User: What chemical problem does this site on the Enterobacterales ferric uptake regulator family protein pose for a nanobody?

Target: MMLTRKRMRQTVPRQYVINVMENNKNKFLQVTEIYSLMKESHKIALSVIYRVTRDLYTAGILERRWNEYNGRLTYRLIDTMK

Starting nanobody: QVQLQESGGGLVQAGGSLRLSCAASGRTSSIFRVGWFRQAPGKEREFVAAVLVSDGSSYNADSVKGRFTISRDNAKNTVSLQMNSLKPEDTAVYYCAAESEDNENGYGWQYWGQGTQVTVSS

Predicted structure:
């Protein structure tokens, strides 16, 4: 990978989240579950994951569903032909 | 560093309406989600409704769907819960809650108000 350190900060958390979602295509995940799935490999703050998931939803990459019991959001990759 | 204050609670007859308000103060710019919970005596606190600051998307628990409407006024830093067709089982202390993007805890709603009593008589 030939990215600069500046680009790594901007793209690396996004790519880590996408990788988790790709490995868990059949599940809706909360941000805390995404965090748990990557914390052994990557030290990404929860606040960053909250923002990344929102951005990926806005970009049409993730879909989301409300948890009816706790009012928190869960996310899954949109099932597209890509 | 965010303070939430509920208002609008009170006593109302079954079938009536109330409108609760939640005012936020302090470092509110990172708040991305605001919601309402309620707790009746002897019961666990339950989720009622939530709204996202970014796009106004909202969700209501099944127990209040069609009767309650959550809405936000970003210019005034307030979130309201319009409660219609009230039933005695809606009697509870209602709590406003909020979550910030910089929440390092991650497991709970981060900020809570003191609660406002709603009593529905019939």
């Amino acid at each position: 990978m030939m990215l600069t350190r500046k680009r790594m900060r901007q793209t690396v958390p996004r790519q880590y989240v996408i990788n988790v979602m790709e490995n868990n295509k059949n599940k809706f995940l909360q941000v805390t579950e995404i965090y748990s799935l990557m914390k052994e490999s990557h030290k990404i703050a929860l606040s960053v994951i909250y923002r990344v998931t929102r951005d990926l939803y806005t970009a049409g990459i993730l879909e989301r569903r409300w948890n009816e019991y706790n009012g928190r959001l869960t996310y899954r990759l949109i099932d597209t032909m890509k | 560093q965010v303070q939430l204050q509920e208002s609008g609670g009170g006593l109302v007859q079954a079938g009536g309406s109330l409108r609760l308000s939640c005012a936020a103060s302090g470092r509110t710019s990172s708040i991305f989600r605001v919601g309402w919970f309620r707790q009746a005596p002897g019961k666990e606190r339950e989720f009622v409704a939530a709204v996202l600051v970014s796009d106004g998307s909202s969700y209501n628990a099944d127990s209040v769907k069609g009767r309650f409407t959550i809405s936000r006024d970003n210019a005034k830093n307030t979130v309201s819960l319009q409660m219609n067709s009230l039933k005695p089982e809606d009697t509870a202390v209602y709590y406003c809650a909020a979550e910030s993007e910089d929440n390092e805890n991650g497991y709970g709603w981060q900020y809570w108000g003191q609660g406002t009593q709603v009593t529905v008589s019939s």

Reply: It mixes positive charge with greasy surface. The target's R54, R64 and R72 lie among Y50, W66 and L73, beside a loop carrying acidic E68, so a binder must accommodate both chemistries. Numbering is sequential along each chain, rather than by an antibody scheme. All structures and outcomes here are computed, not measured.

User: In the first round, does Y107L weaken binding?

Reply: No, predicted binding looks unaffected. The CDR3 tyrosine rests on the target's T32, whereas leucine only grazes target R72. The binder's E101 also gains a salt bridge to target R51, which may compensate. The starting design remains the baseline.

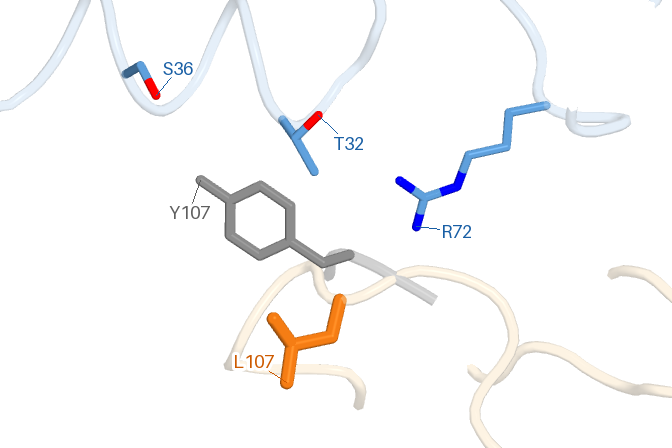
Y107L near target T32, S36 and R72, with the old side chain gray, the new one orange and target residues blue. Here and below, any dashes link polar atoms that lie close in one sampled model; the description keeps to bonds found in a majority of the models.

User: What's R33L likely to do to binding?

Reply: Likely enhance it. This CDR1 arginine lies against the target's R72, positive beside positive. Leucine removes that pairing and meets target W66, while the binder's W109 gains contact with R72. Less repulsion and better hydrophobic packing probably outweigh the backbone hydrogen bonds that binder G106 and G108 lose to R72. R33L enters the baseline.

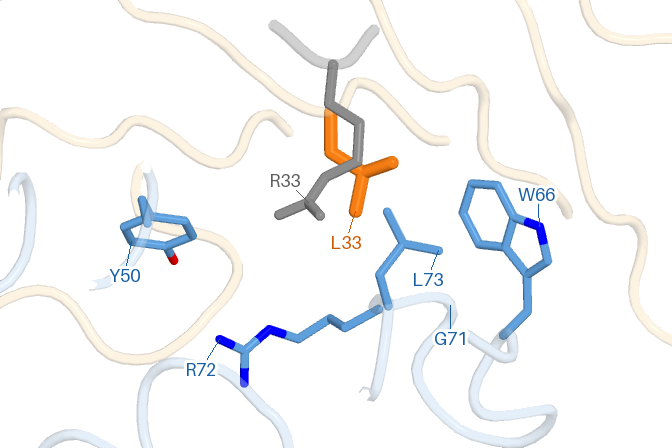
R33L with target Y50, W66, G71, R72 and L73.

User: Give a verdict on E99V: tighter, looser, or the same?

Reply: Much looser, by prediction. The CDR3 glutamate hydrogen-bonds to target Y50 and forms a salt bridge with target R72. Valine can do neither, which plausibly explains why no reliable bound arrangement emerges. E99 stays.

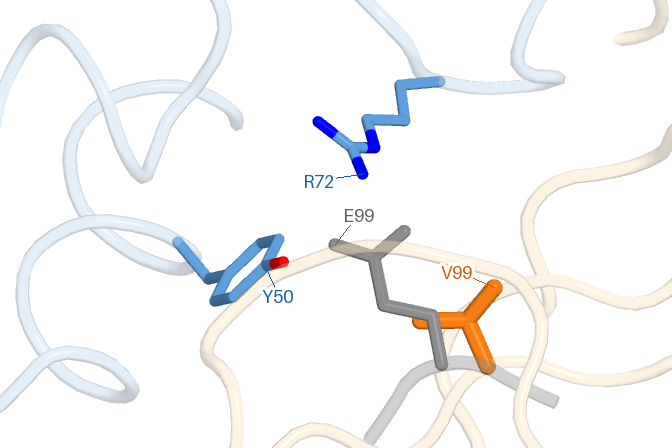
E99V with target Y50 and R72.

User: How does the W109Y variant bind compared with the baseline?

Reply: It is predicted to bind far more tightly. Like tryptophan, this CDR3 tyrosine hydrogen-bonds to the target's N70 backbone and lies against R72, though it gives up contact with G71. Binder F32 now reaches target L73, binder A50 meets G71, and binder D62 no longer sits close to target E68, a like charge. The smaller ring may let the whole face settle better. W109Y joins R33L in the baseline.

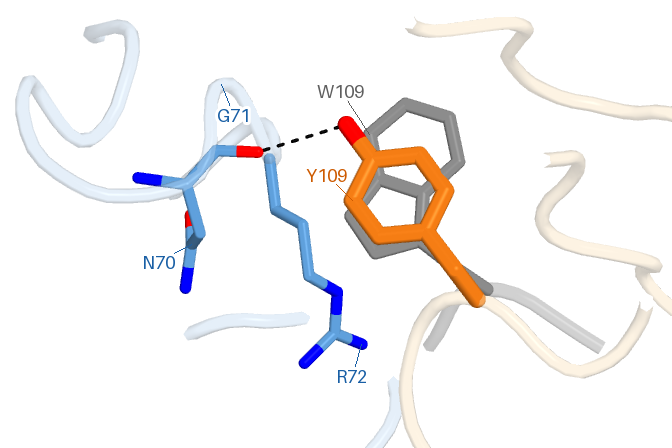
W109Y with target N70, G71 and R72.

User: Can you tell me whether Y109Q improves or worsens binding?

Reply: It worsens predicted binding greatly. Glutamine holds neither the hydrogen bond to target N70 nor the packing on R72, and binder F32 loses target L73. Hydrogen-bonding ability alone seems insufficient without a ring. Y109 stays.

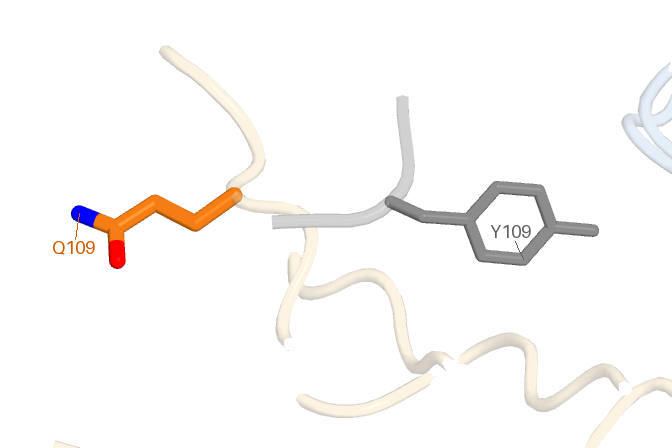
Y109Q, with the old binder overlaid on the new pose and no target residue near enough to draw.

User: Does L33I hurt or help?

Reply: Neither, in the prediction. In the baseline, the CDR1 leucine touches target W66 and R72; isoleucine keeps only W66. Nearby contacts shuffle, with binder Y109 trading its N70 hydrogen bond for packing on target G71. Either hydrophobic isomer apparently serves, and L33 stays.

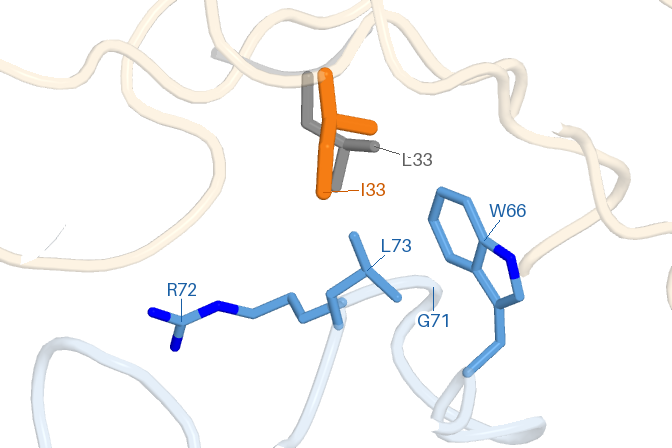
L33I with target W66, G71, R72 and L73.

User: Does A50P weaken binding?

Reply: Yes, a large loss is predicted. The CDR2 alanine touches target G71, and proline adds W66. However, binder F32, L33 and S57 lose their contacts with target L73, R72 and R64, respectively. Proline's constrained backbone may distort the surrounding binding face. A50 stays.

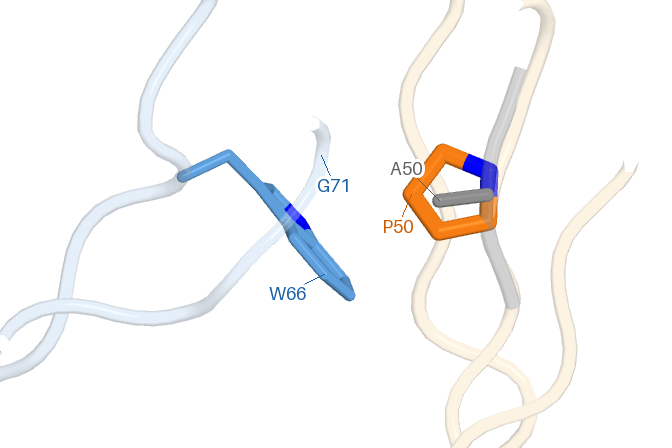
A50P with target W66 and G71.

User: What's G108D likely to do?

Reply: Likely diminish binding sharply. The CDR3 glycine only brushes target R72, while aspartate packs against it and forms a salt bridge. Yet binder F32 loses target L73, and binder S57 loses its hydrogen bond to target R64. The loop may need glycine's flexibility or small size more than another charge pair. G108 stays.

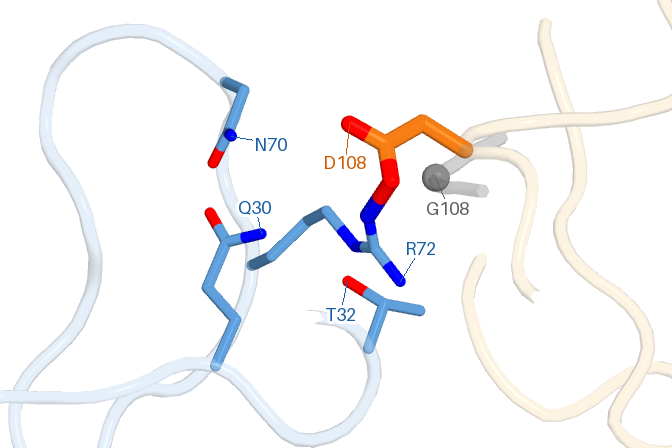
G108D with target Q30, T32, N70 and R72.

User: Is S100I tighter, looser, or the same?

Reply: About the same, as modelled. Both side chains at this CDR3 position hardly reach target Y50, so the added hydrophobic bulk finds little to cover. Neighbouring contacts rearrange without net benefit, and the baseline stands.

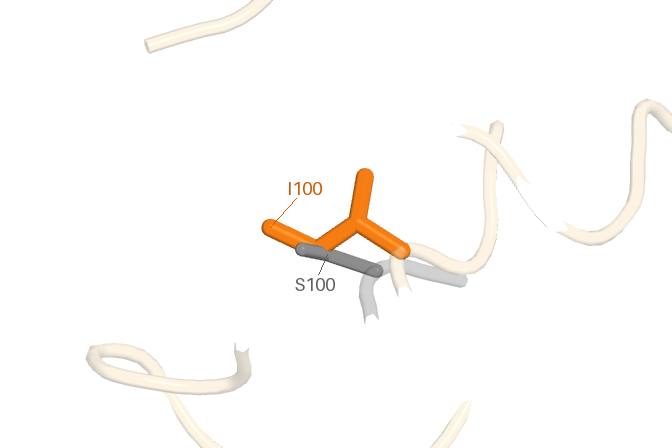
S100I, with no target residue near enough to draw.

User: Describe how S57K binds relative to the baseline.

Reply: It is expected to bind more weakly. The CDR2 serine hydrogen-bonds to target R64; lysine merely skims R64 and W66, and binder F32 loses target L73. Exchanging a hydrogen bond for a positive charge near arginine is a likely cause. S57 stays.

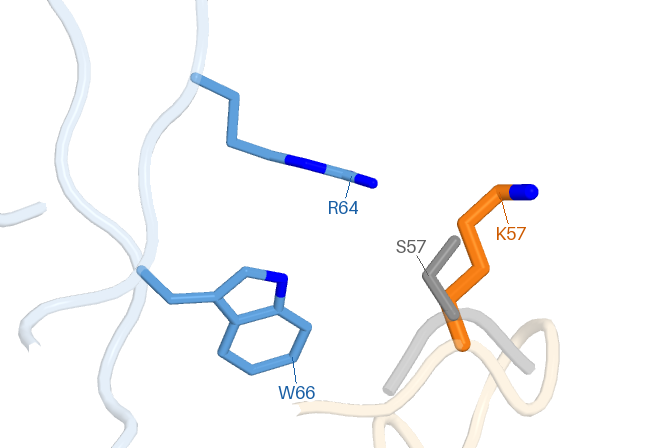
S57K with target R64 and W66.

User: Does S54H improve or worsen things?

Reply: Neither; the prediction looks neutral. The CDR2 serine scarcely touches the target's R54, and histidine packs against it. That extra contact apparently adds little, so the baseline is unchanged.

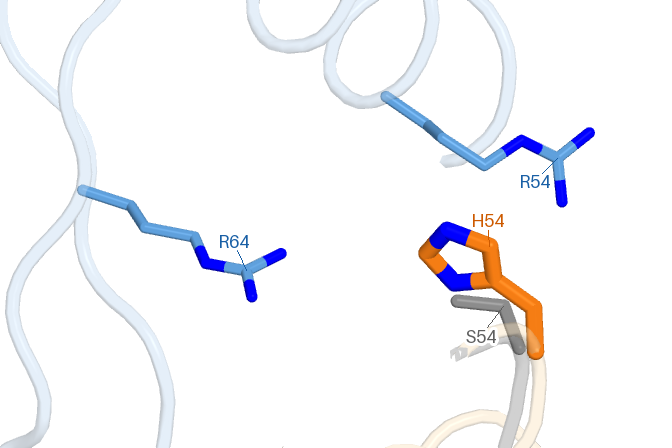
S54H with target R54 and R64.

User: Say whether N103I hurts or helps.

Reply: Neither, computationally. Isoleucine would suit the target's hydrophobic L46, but like the CDR3 asparagine it replaces, it makes only glancing contact. N103 stays.

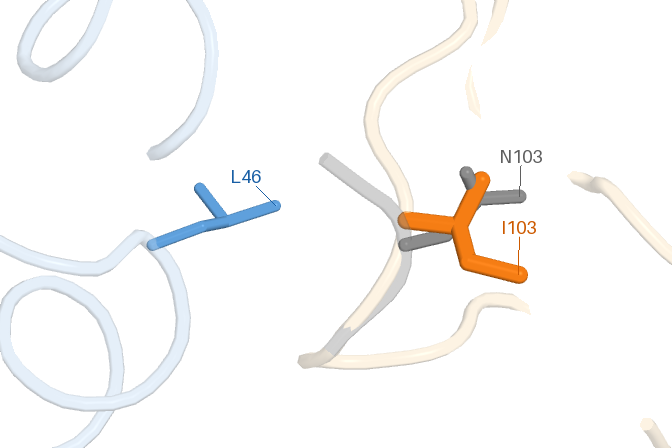
N103I with target L46.

User: Does F32L weaken binding?

Reply: Yes, it is predicted to. The CDR1 phenylalanine spans target Y50 and L73, whereas leucine reaches only Y50. The larger ring seems necessary to cover both, so F32 stays.

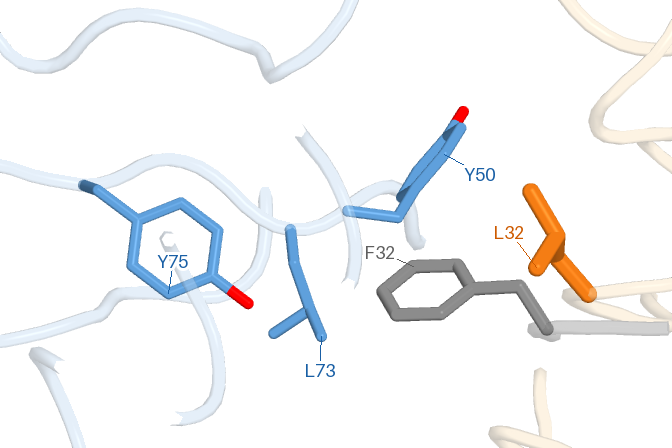
F32L with target Y50, L73 and Y75.

User: What's the likely effect of D55Y?

Reply: Likely a severe loss of binding. The CDR2 aspartate forms a salt bridge with target R64. With bulky, uncharged tyrosine, the complex cannot be placed with confidence, suggesting that this charge pair is an anchor. D55 stays.

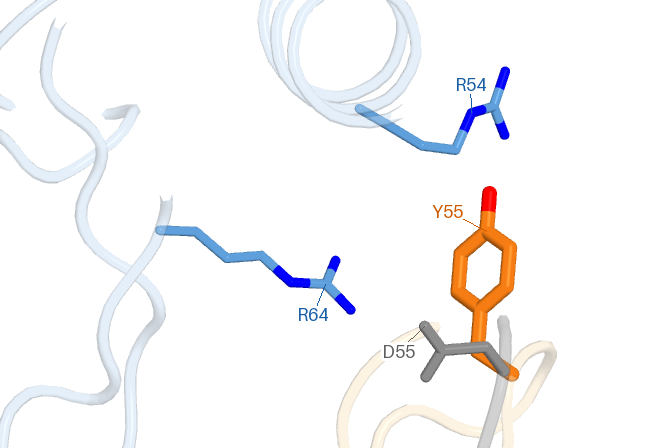
D55Y with target R54 and R64.

User: What's the verdict on Y109R?

Reply: Far looser, according to the model. Tyrosine's contacts with target N70 and R72 vanish, arginine finds no lasting replacement, and binder F32 again loses target L73. Repulsion from R72 may contribute, but neutral glutamine also fares badly, so the missing ring is the likelier shared cause. Y109 stays.

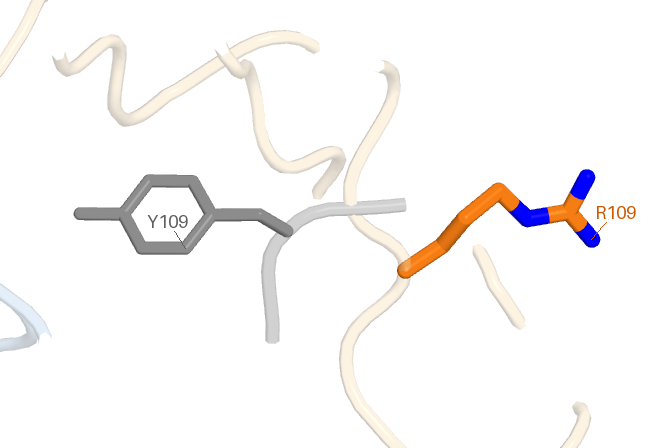
Y109R, with the old binder overlaid on the new pose and no target residue near enough to draw.

User: How does L33P compare with the baseline?

Reply: Its computed binding is weaker. Proline keeps target W66 and loses R72, but so does the tolerated isoleucine, so that loss cannot be the whole explanation. Binder E101 also loses contact with target S47, and proline may bend CDR1 unfavorably. L33 stays.

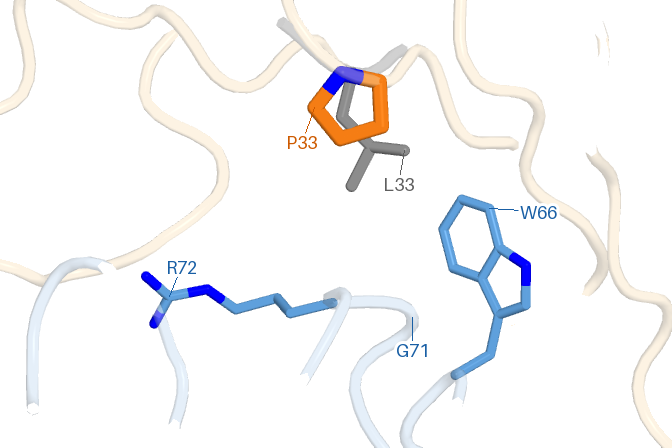
L33P with target W66, G71 and R72.

User: Does Q110H improve or worsen binding?

Reply: It improves predicted binding. Neither residue at this CDR3 position keeps a steady hold on the target. Elsewhere, binder L33 gains target L73 and binder A50 moves from target G71 to W66. Meanwhile, binder Y109 loses its hydrogen bond to target N70, binder F47 loses target Y69, and binder D62 again nears target E68. The effect is presumably indirect, and these mixed changes don't clearly explain it. Q110H enters the baseline.

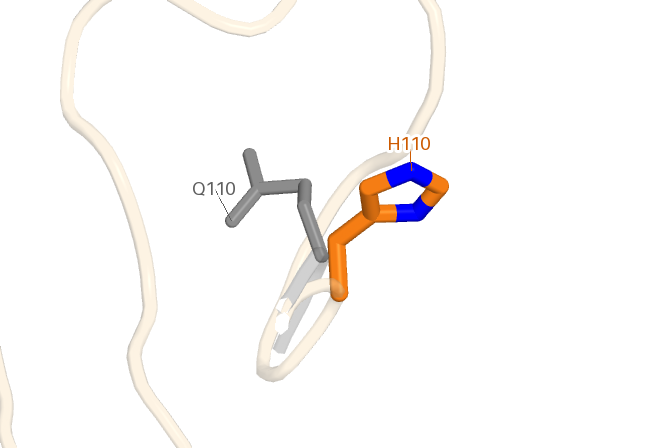
Q110H, with no target residue near enough to draw.

User: Which design comes out best overall?

Reply: The one carrying the substitutions R33L, W109Y and Q110H. It is predicted to bind far better than the start, with a confidently modelled interface.

Final nanobody: QVQLQESGGGLVQAGGSLRLSCAASGRTSSIFLVGWFRQAPGKEREFVAAVLVSDGSSYNADSVKGRFTISRDNAKNTVSLQMNSLKPEDTAVYYCAAESEDNENGYGYHYWGQGTQVTVSS

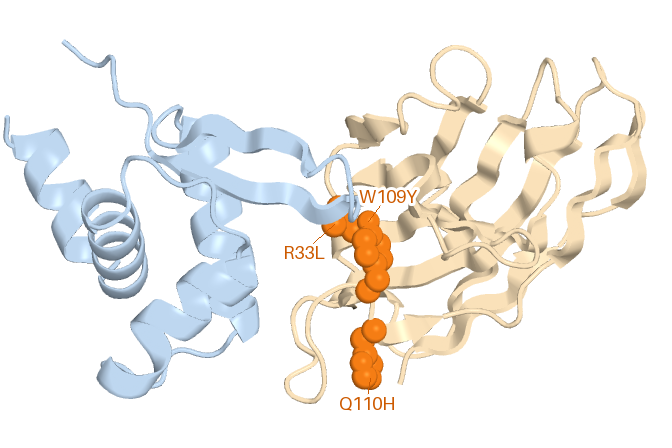
The final complex, with the target pale blue, the binder pale orange and side chains that differ from the start as orange spheres.

User: So what does this target want from a binder?

Reply: The predictions favor acidic anchors around a hydrophobic and aromatic patch. Binder D55 pairs with target R64, supported by a hydrogen bond from binder S57, and binder E99 engages target R72 and Y50. Binder E101 pairs with target R54, though no substitution tests it.

For packing, they favor phenylalanine at binder position 32 across target Y50 and L73, leucine or isoleucine at 33 against target W66, and an aromatic ring at 109 against target R72, with tyrosine ahead of tryptophan. Binder L52 and Y59, also untested, help cover W66. Histidine at binder position 110 is favored without touching the target steadily, while 54, 100, 103 and 107 each tolerate the substitution tried.

They disfavor removing either tested acid, placing positive side chains at binder positions 33, 57 or 109, and putting proline at 33 or 50. Binder position 108 is best left as glycine, since even a new salt bridge there comes with a large predicted loss.